# Changing a nanobody against Imm1

The starting design is a 123-residue nanobody directed at the immunity protein Imm1 from Bacillota, possibly a single domain of it.

Target sequence: MFINDLNCCHEYSDYEEYEQQIRQILYAGQDNEIHLYHEESTDDPCTLSILVKGRQAVVNYFSEDNEEIFASIGDLGREDDFRWQIGGNDYSVAGYQILSIEKALQCASAFFHTQEKPSCIEWEEL

Starting nanobody: QVQLVETGGGLVQAGGSLRLSCVASGGLSGINYVGWFRQAPGKERDFVAGIFLKSGRTYYQDSVKGRFTISRDNAKNTVYLQMNSLKPEDTAVYYCKANGRFGSDYFNFYRVWGRGTLVTVSS

Modelled complex:
């Protein structure tokens, strides 16, 4: 499993090392953009992407070749929306897409084991 | 530009029913999500029900689950809220909200609110 964030890209085959690295990134208190994927065998592998802003996150799942794109569903009672500036990019974020970093960690954990769209949250197909 | 207009509000006795409509003047194309919210006097605006237009999946606040049904009619560019077994605590101004994207670019989304429709439930 590759972890590619704003600082570096490393491959982890051991789950405990992977989990520890994701936890460190998510809890660092720094804004980040994280891409998780198993293989570099294609240009567009199945990818779990995590935007981190403070203690909040938005998670996206990209199927192989970007055939399907999904966004996290968090609290549908959130009516506010945001523009997040992360790594020199602007992201439009609906408040209902926002998860806790704890929930984002659960998604990253599930993705390591299954290599599929995590089932621990609800998803909106884009 | 998309505009939302709510209709179907009014005065109804407890136990009665109303059907709210949210009409999208630019059509439902490009809209990802429509939510119904309500605001009672002196209260914050609260989520009631939502529908994701691509999947058709629906979500409900616990207090309305089983009494309210959200649905859509793409031909009429309308999202509905069927409200059954109405209670005095359902009295509020009801708003629809839409989130959507310009074309296929998910980075350039828009949000629009309707003006609201008043529902009064008398005992």
């Amino acid at each position: 499993m590759f972890i590619n964030d704003l600082n570096c890209c490393h491959e982890y085959s051991d789950y405990e090392e992977y989990e520890q690295q994701i936890r460190q990134i998510l809890y660092a208190g720094q804004d980040n953009e994280i891409h998780l994927y198993h293989e570099e065998s294609t240009d567009d592998p199945c990818t779990l992407s995590i935007l981190v802003k403070g203690r909040q996150a938005v998670v996206n799942y990209f199927s192989e070749d970007n055939e399907e794109i999904f966004a996290s569903i968090g609290d549908l009672g959130r009516e506010d929306d945001f523009r997040w500036q992360i790594g020199g990019n602007d992201y439009s974020v609906a408040g209902y897409q926002i998860l806790s970093i704890e929930k984002a960690l659960q998604c990253a954990s599930a993705f390591f084991h299954t290599q599929e769209k995590p089932s621990c949250i609800e998803w909106e197909e884009l | 530009q998309v505009q939302l207009v709510e209709t179907g509000g009014g005065l109804v006795q407890a136990g009665g029913s109303l059907r709210l409509s949210c009409v999208a003047s630019g059509g439902l194309s490009g809209i990802n999500y429509v939510g119904w919210f309500r605001q009672a006097p002196g209260k914050e605006r609260d989520f009631v029900a939502g529908i994701f237009l691509k999947s058709g999946r629906t979500y409900y606040q616990d207090s309305v689950k089983g009494r309210f049904t959200i649905s859509r009619d793409n031909a009429k560019n309308t999202v509905y809220l069927q409200m059954n077994s109405l209670k005095p605590e359902d009295t509020a101004v009801y708003y629809c909200k839409a989130n959507g994207r310009f074309g296929s670019d998910y980075f350039n989304f828009y949000r629009v609110w309707g003006r609201g429709t008043l529902v009064t439930v008398s005992s």

All structures and outcomes here are computed by a prediction model, and real binding may differ. Numbering is sequential along each chain rather than by an antibody scheme.

The nanobody's Tyr33 (CDR1) and Phe52 (CDR2) rest on target Leu76 and Tyr96. Its CDR3 lies along target Tyr91 to Val93, while basic side chains pair with target Glu79, Asp81, Glu122 and Glu125. Each mutant is built on, and compared with, the running best, initially this design. Changes are always in the nanobody.

## Mutant 1

What does Tyr106Leu do?

Prediction: The change is predicted to be neutral and is not kept. This CDR3 position trades packing on target Leu126 for packing on target Ile69, apparently an even exchange of hydrophobic partners.

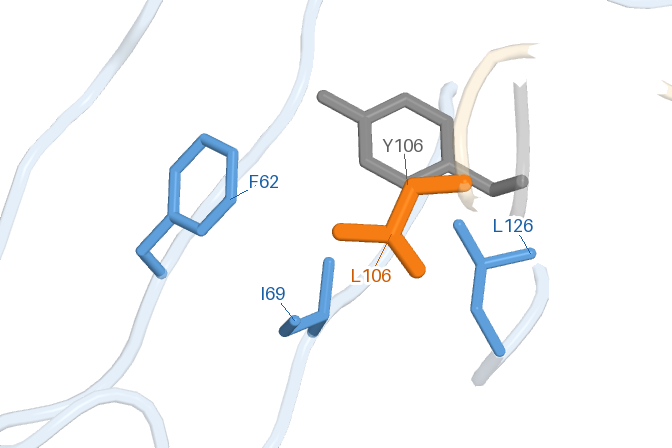
Tyr106Leu near target Phe62, Ile69 and Leu126, with the old side chain gray, the new one orange and target residues blue. Only one of the repeated predictions is pictured each time, with dashes for its possible hydrogen bonds; the text counts only contacts that most of the models share.

## Mutant 2

How does Asn32Tyr fare?

Prediction: It is predicted to destabilize the complex greatly and is dropped. Asn32 in CDR1 only grazes target Glu124 and Leu126, and with tyrosine the model cannot place the nanobody reliably. A rigid ring may fit poorly here.

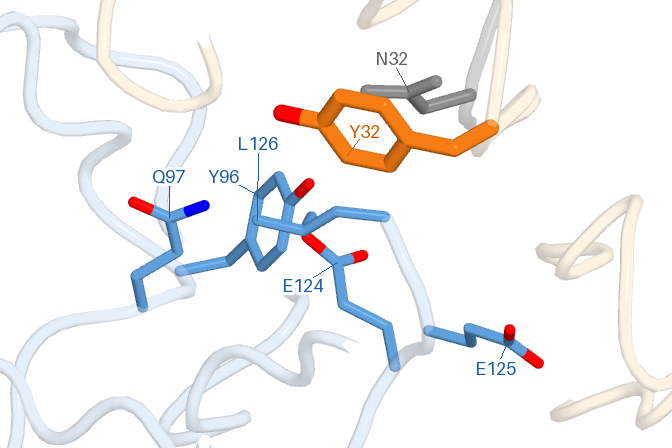
Asn32Tyr beside target Tyr96, Gln97 and Glu124 to Leu126.

## Mutant 3

What follows from Tyr33Glu?

Prediction: Binding is predicted to diminish sharply, so tyrosine stays. Its ring covers target Leu76 and Tyr96, whereas glutamate yields no dependable pose. A carboxylate is probably a poor partner for this hydrophobic patch.

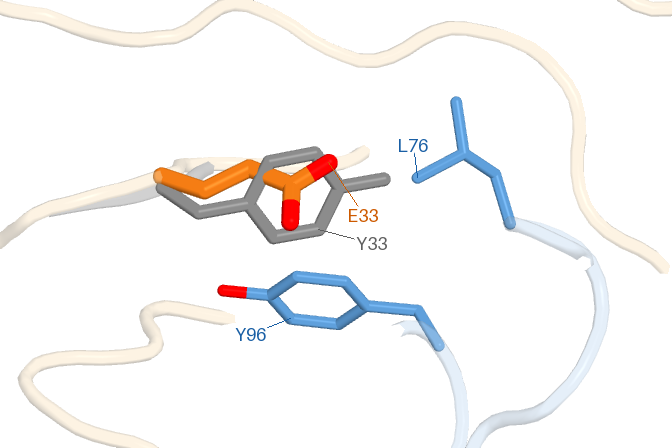
Tyr33Glu, laid onto the earlier pose, with target Leu76 and Tyr96.

## Mutant 4

What about Phe52Tyr+Asn99Leu?

Prediction: The pair is predicted to be highly deleterious and is discarded. Phe52 nestles against target Ile73, Leu76, Tyr96 and Glu124, and Asn99 in CDR3 touches target Tyr96. The mutant's placement is uncertain, and either change could be responsible.

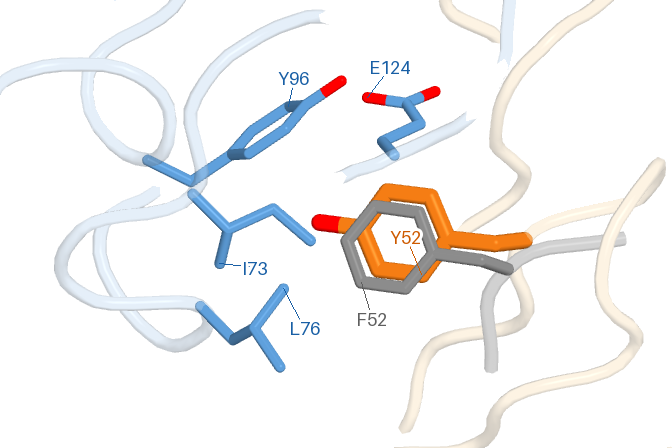
Phe52Tyr among target Ile73, Leu76, Tyr96 and Glu124.

## Mutant 5

How does Asn99Leu+Arg101Gln compare?

Prediction: The complex is predicted to be strongly destabilized, and the running best stands. These CDR3 residues originally meet target Tyr96 and Leu126, respectively; afterwards no trustworthy pose emerges. Leu99, shared with mutant 4, is a suspect but is never tested alone.

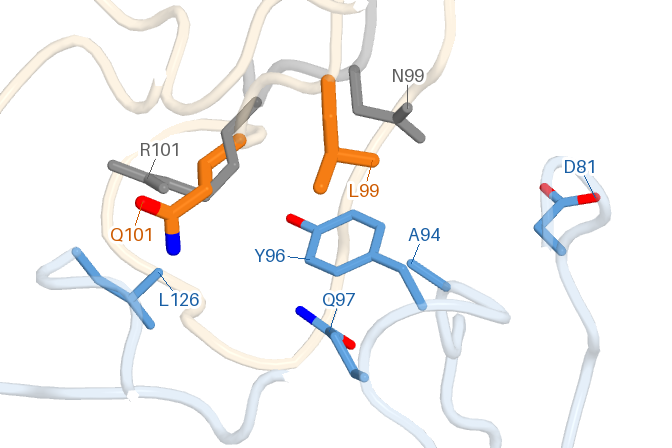
Asn99Leu+Arg101Gln near target Asp81, Ala94, Tyr96, Gln97 and Leu126.

## Mutant 6

What does Asn99Glu do?

Prediction: It is predicted to boost binding greatly and becomes the running best. Glutamate keeps the contact with target Tyr96, adds packing on Ala94, and hydrogen-bonds to the backbone of Gly95 and Tyr96. Backbone NH groups at the start of a helix suit a carboxylate, which may outweigh losses elsewhere, including nanobody Arg57's salt bridge to target Glu122.

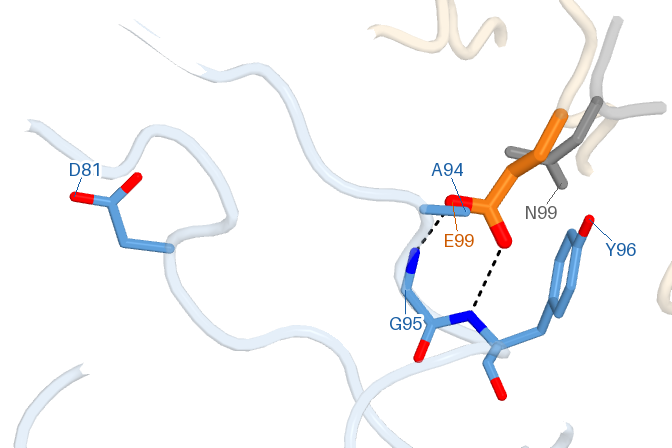
Asn99Glu with target Asp81, Ala94, Gly95 and Tyr96.

## Mutant 7

What comes of Ile31Val+Gly100Val+Phe109Ser?

Prediction: The combination is predicted to be beneficial, and all three changes carry forward. Positions 31 and 100 make no lasting target contact before or after. In CDR3, Ser109 gives up phenylalanine's packing on target Val93, Ala94, Tyr96 and Leu126, but retains the backbone bonding to Ser92 and adds a hydrogen bond to Ala94's backbone. Nanobody Arg57 regains its salt bridge, and Arg101 bonds to target Tyr96. No single change can take the credit.

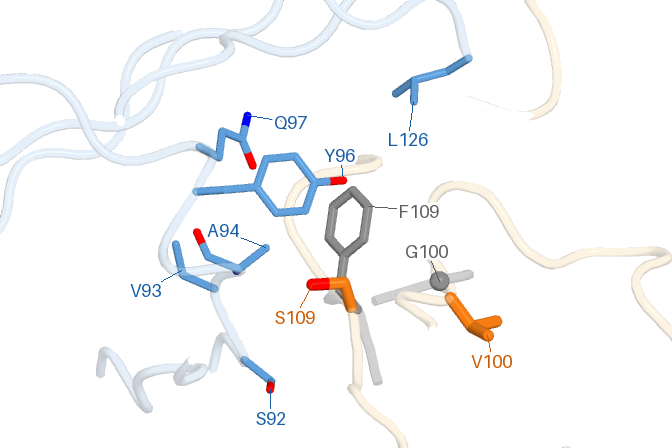
Phe109Ser+Gly100Val near target Ser92 to Ala94, Tyr96, Gln97 and Leu126.

## Mutant 8

How does Tyr59Lys+Ser109Thr fare?

Prediction: A large drop in binding is predicted, and neither change is kept. In CDR2, Lys59 stays on target Leu76 and swaps tyrosine's hydrogen bond to Glu122 for a salt bridge to Glu79. Thr109 merely brushes target Ser92, losing serine's hydrogen bonds. A new charge pair evidently need not make up for lost bonds.

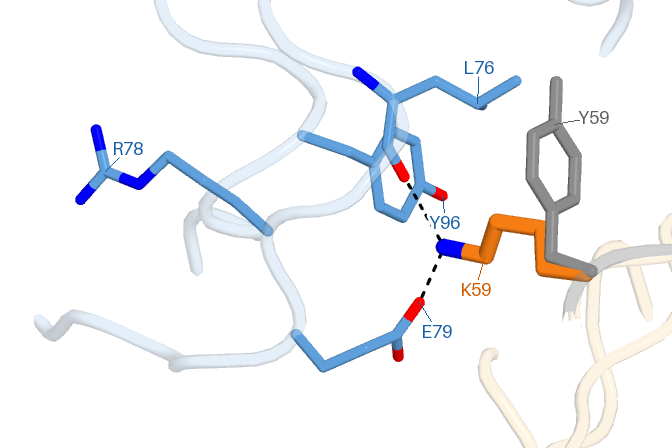
Tyr59Lys, with the old binder laid onto the new pose, near target Leu76, Arg78, Glu79 and Tyr96.

## Mutant 9

What follows from Tyr33Arg+Ser109Met?

Prediction: The pair is predicted to destabilize the complex severely and is set aside. Arg33 keeps touching target Tyr96 but leaves Leu76 and pairs with Glu79. Met109 retains only part of the bonding to target Ser92. The pose shifts, and nanobody Phe47 and Phe52 lose target Leu76 and Ile73, respectively, suggesting a disrupted hydrophobic core.

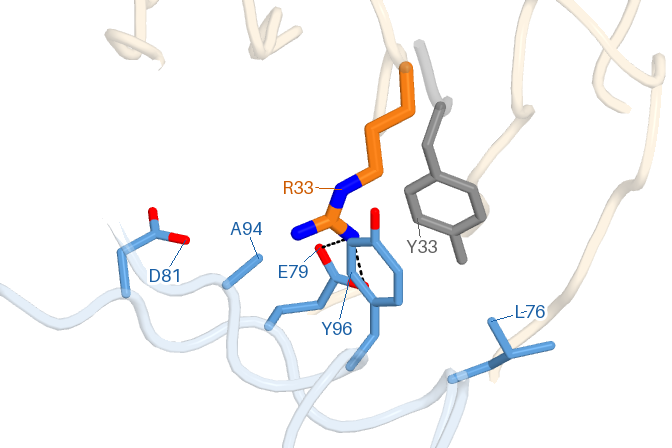
Tyr33Arg with target Leu76, Glu79, Asp81, Ala94 and Tyr96.

## Mutant 10

What does Arg101Leu do?

Prediction: It is predicted to be strongly deleterious, so arginine remains. Both side chains lie against target Leu126, but only arginine hydrogen-bonds to Tyr96 and Gln97 and forms a salt bridge with Glu124. This site seems to need a polar, positive tip as well as packing.

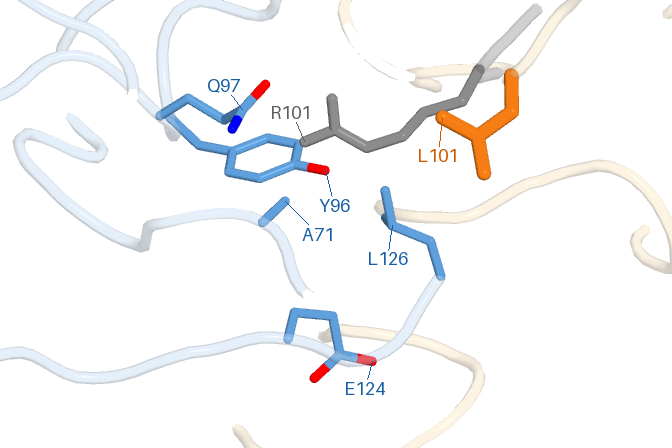
Arg101Leu near target Ala71, Tyr96, Gln97, Glu124 and Leu126.

## Mutant 11

What about Arg101Ser+Phe107Leu+Asn108Asp?

Prediction: These changes are predicted to diminish binding greatly and are dropped. Besides removing Arg101, they replace Phe107, which sits on target Ser49, Leu51, Val58, Asn60 and Tyr91, and Asn108, which bonds to target Ser92's backbone. The model finds no convincing arrangement, so their separate costs are unknown.

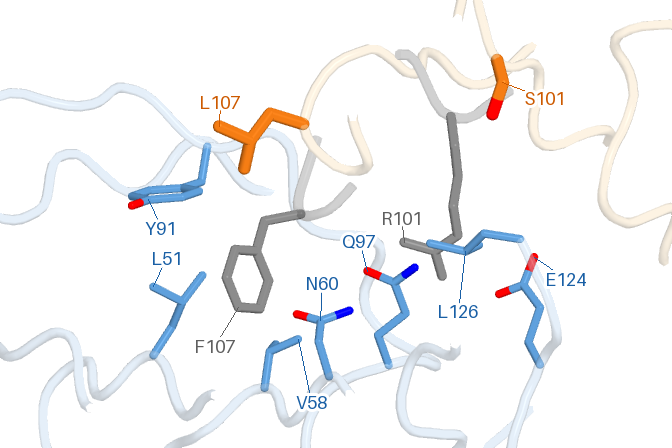
Phe107Leu+Arg101Ser with target Leu51, Val58, Asn60, Tyr91, Gln97, Glu124 and Leu126.

## Mutant 12

How does Tyr33Phe+Lys54Asn+Tyr106His compare?

Prediction: The overall effect is predicted to be neutral, leaving the running best in place. Phe33 preserves the packing on target Leu76 and Tyr96. In CDR2, Asn54 loses lysine's packing and moves its hydrogen bond from target Leu126's backbone to Glu125's. His106 loses target Phe62 but keeps Ile69, Leu126 and the backbone bond to Asn60. These positions appear to allow some variation.

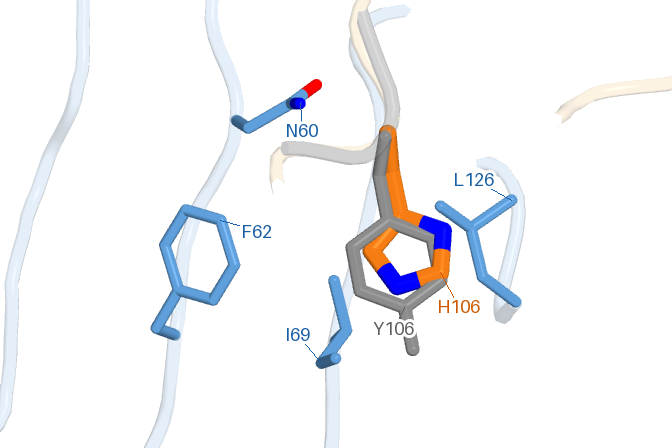
Tyr106His beside target Asn60, Phe62, Ile69 and Leu126.

## Mutant 13

What comes of Glu99Asp+Ser109Arg+Arg111Asn?

Prediction: Major destabilization is predicted, and the mutant is discarded. It shortens Glu99, which packs on target Ala94 and Tyr96 despite the nearby negative Asp81. It also enlarges position 109 and removes CDR3 Arg111's salt bridge to target Asp80. Without a reliable pose, the cause stays unresolved.

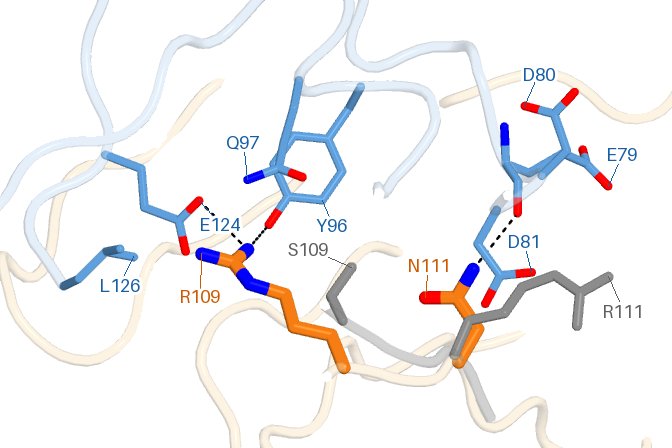
Arg111Asn+Ser109Arg near target Glu79 to Asp81, Tyr96, Gln97, Glu124 and Leu126.

## Mutant 14

How does Tyr33Phe+Asn108Ser+Ser109Val fare?

Prediction: This set is predicted to diminish binding and is not kept. Phe33 here slips off target Leu76, while Ser108 still bonds to target Ser92 but leaves Tyr91. Val109 holds the backbone pairing, yet packs on target Ala94 instead of hydrogen-bonding to it. Any of these losses could contribute.

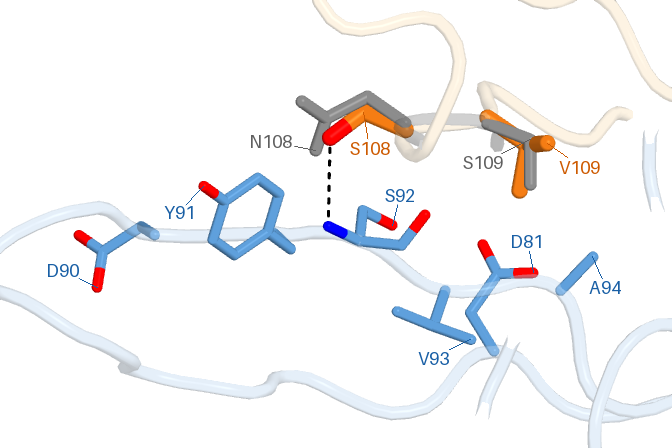
Ser109Val+Asn108Ser with target Asp81 and Asp90 to Ala94.

## Mutant 15

What does Tyr110His do?

Prediction: The change is predicted to be deleterious, so tyrosine stays. Neither residue at this CDR3 position touches the target consistently, and the contacts do not explain the result.

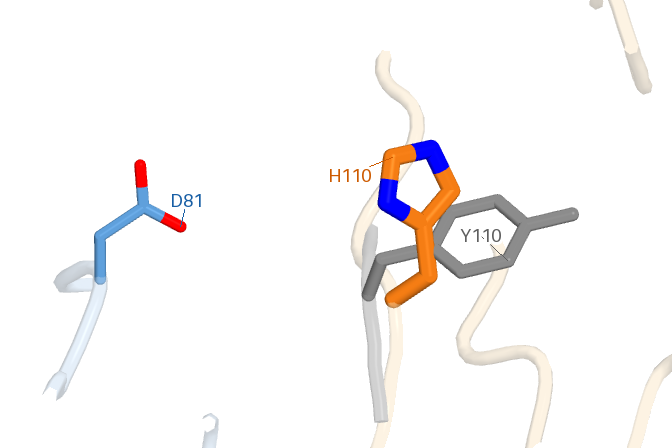
Tyr110His with target Asp81.

## Mutant 16

What follows from Tyr106Gln+Tyr110Phe?

Prediction: The pair is predicted to destabilize the complex greatly and is dropped. Gln106 bonds to target Gln97 but abandons Asn60, Phe62 and Ile69, while Phe110 only skims target Asp81. Nanobody Phe107 also leaves target Ser49, so CDR3 may sit less well on the target's strands.

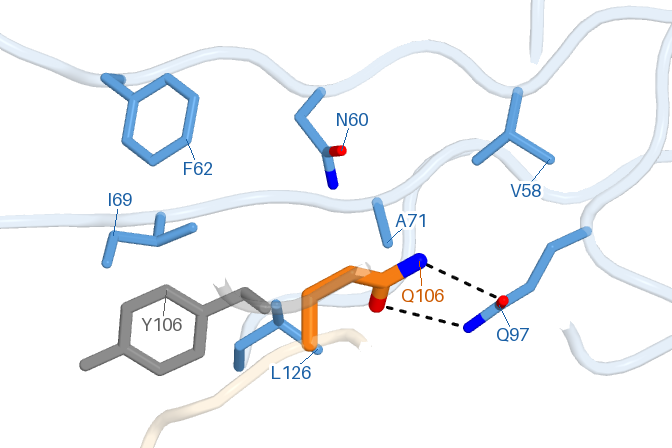
Tyr106Gln near target Val58, Asn60, Phe62, Ile69, Ala71, Gln97 and Leu126.

## Mutant 17

How does Asn32Arg+Tyr33Phe compare?

Prediction: The pair is predicted to stabilize the complex and becomes the running best. Where asparagine hardly reaches, Arg32 packs on target Glu124 and Leu126, forms a salt bridge with Glu124 and hydrogen-bonds to Tyr96. Nanobody Arg101 loses its polar contacts there, suggesting a handover between arginines. Phe33 keeps target Leu76 and Tyr96. Arg32 is the likelier contributor, though it is not tested alone.

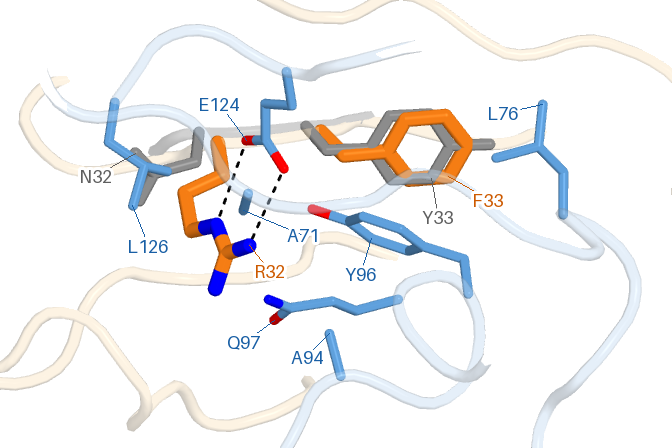
Asn32Arg+Tyr33Phe with target Ala71, Leu76, Ala94, Tyr96, Gln97, Glu124 and Leu126.

## What this target wants

The overall best is mutant 17, carrying Ile31Val+Asn32Arg+Tyr33Phe+Asn99Glu+Gly100Val+Phe109Ser. Its interface is modelled with confidence, and it is predicted to bind far better than the start.

Final nanobody: QVQLVETGGGLVQAGGSLRLSCVASGGLSGVRFVGWFRQAPGKERDFVAGIFLKSGRTYYQDSVKGRFTISRDNAKNTVYLQMNSLKPEDTAVYYCKAEVRFGSDYFNSYRVWGRGTLVTVSS

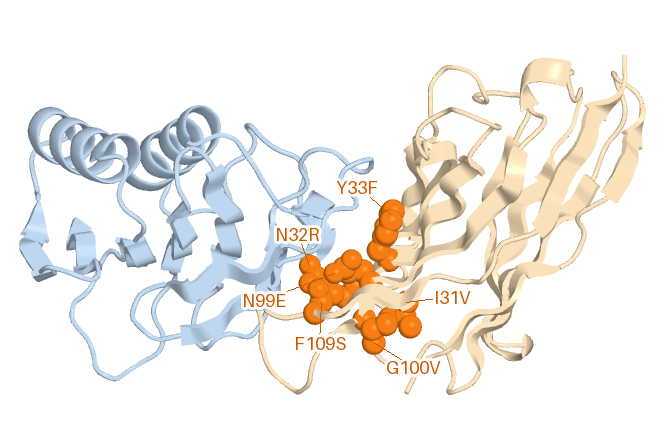
The final complex, with the target pale blue, the nanobody pale orange and side chains that differ from the start as orange spheres.

The predictions favor aromatic side chains at nanobody positions 33, 47, 52 and 59 around target Leu76 and Tyr96, and Phe107 and Tyr106 against the target's strands. They favor Glu99 at the helix beginning with target Gly95, the clearest single gain, and a small serine at 109 bonding with target Ser92. An arginine should reach target Glu124 and Tyr96, from position 32 or 101, while Arg45, Arg57 and Arg111 attend to target Glu79, Glu122 and Asp81, respectively.

The predictions argue against tyrosine at 32, glutamate at 33, leucine at 101 and histidine at 110. Combined changes also advise caution with arginine at 33, leucine at 99, glutamine at 106, larger replacements for Ser109, and new salt bridges that cost existing packing or backbone bonds.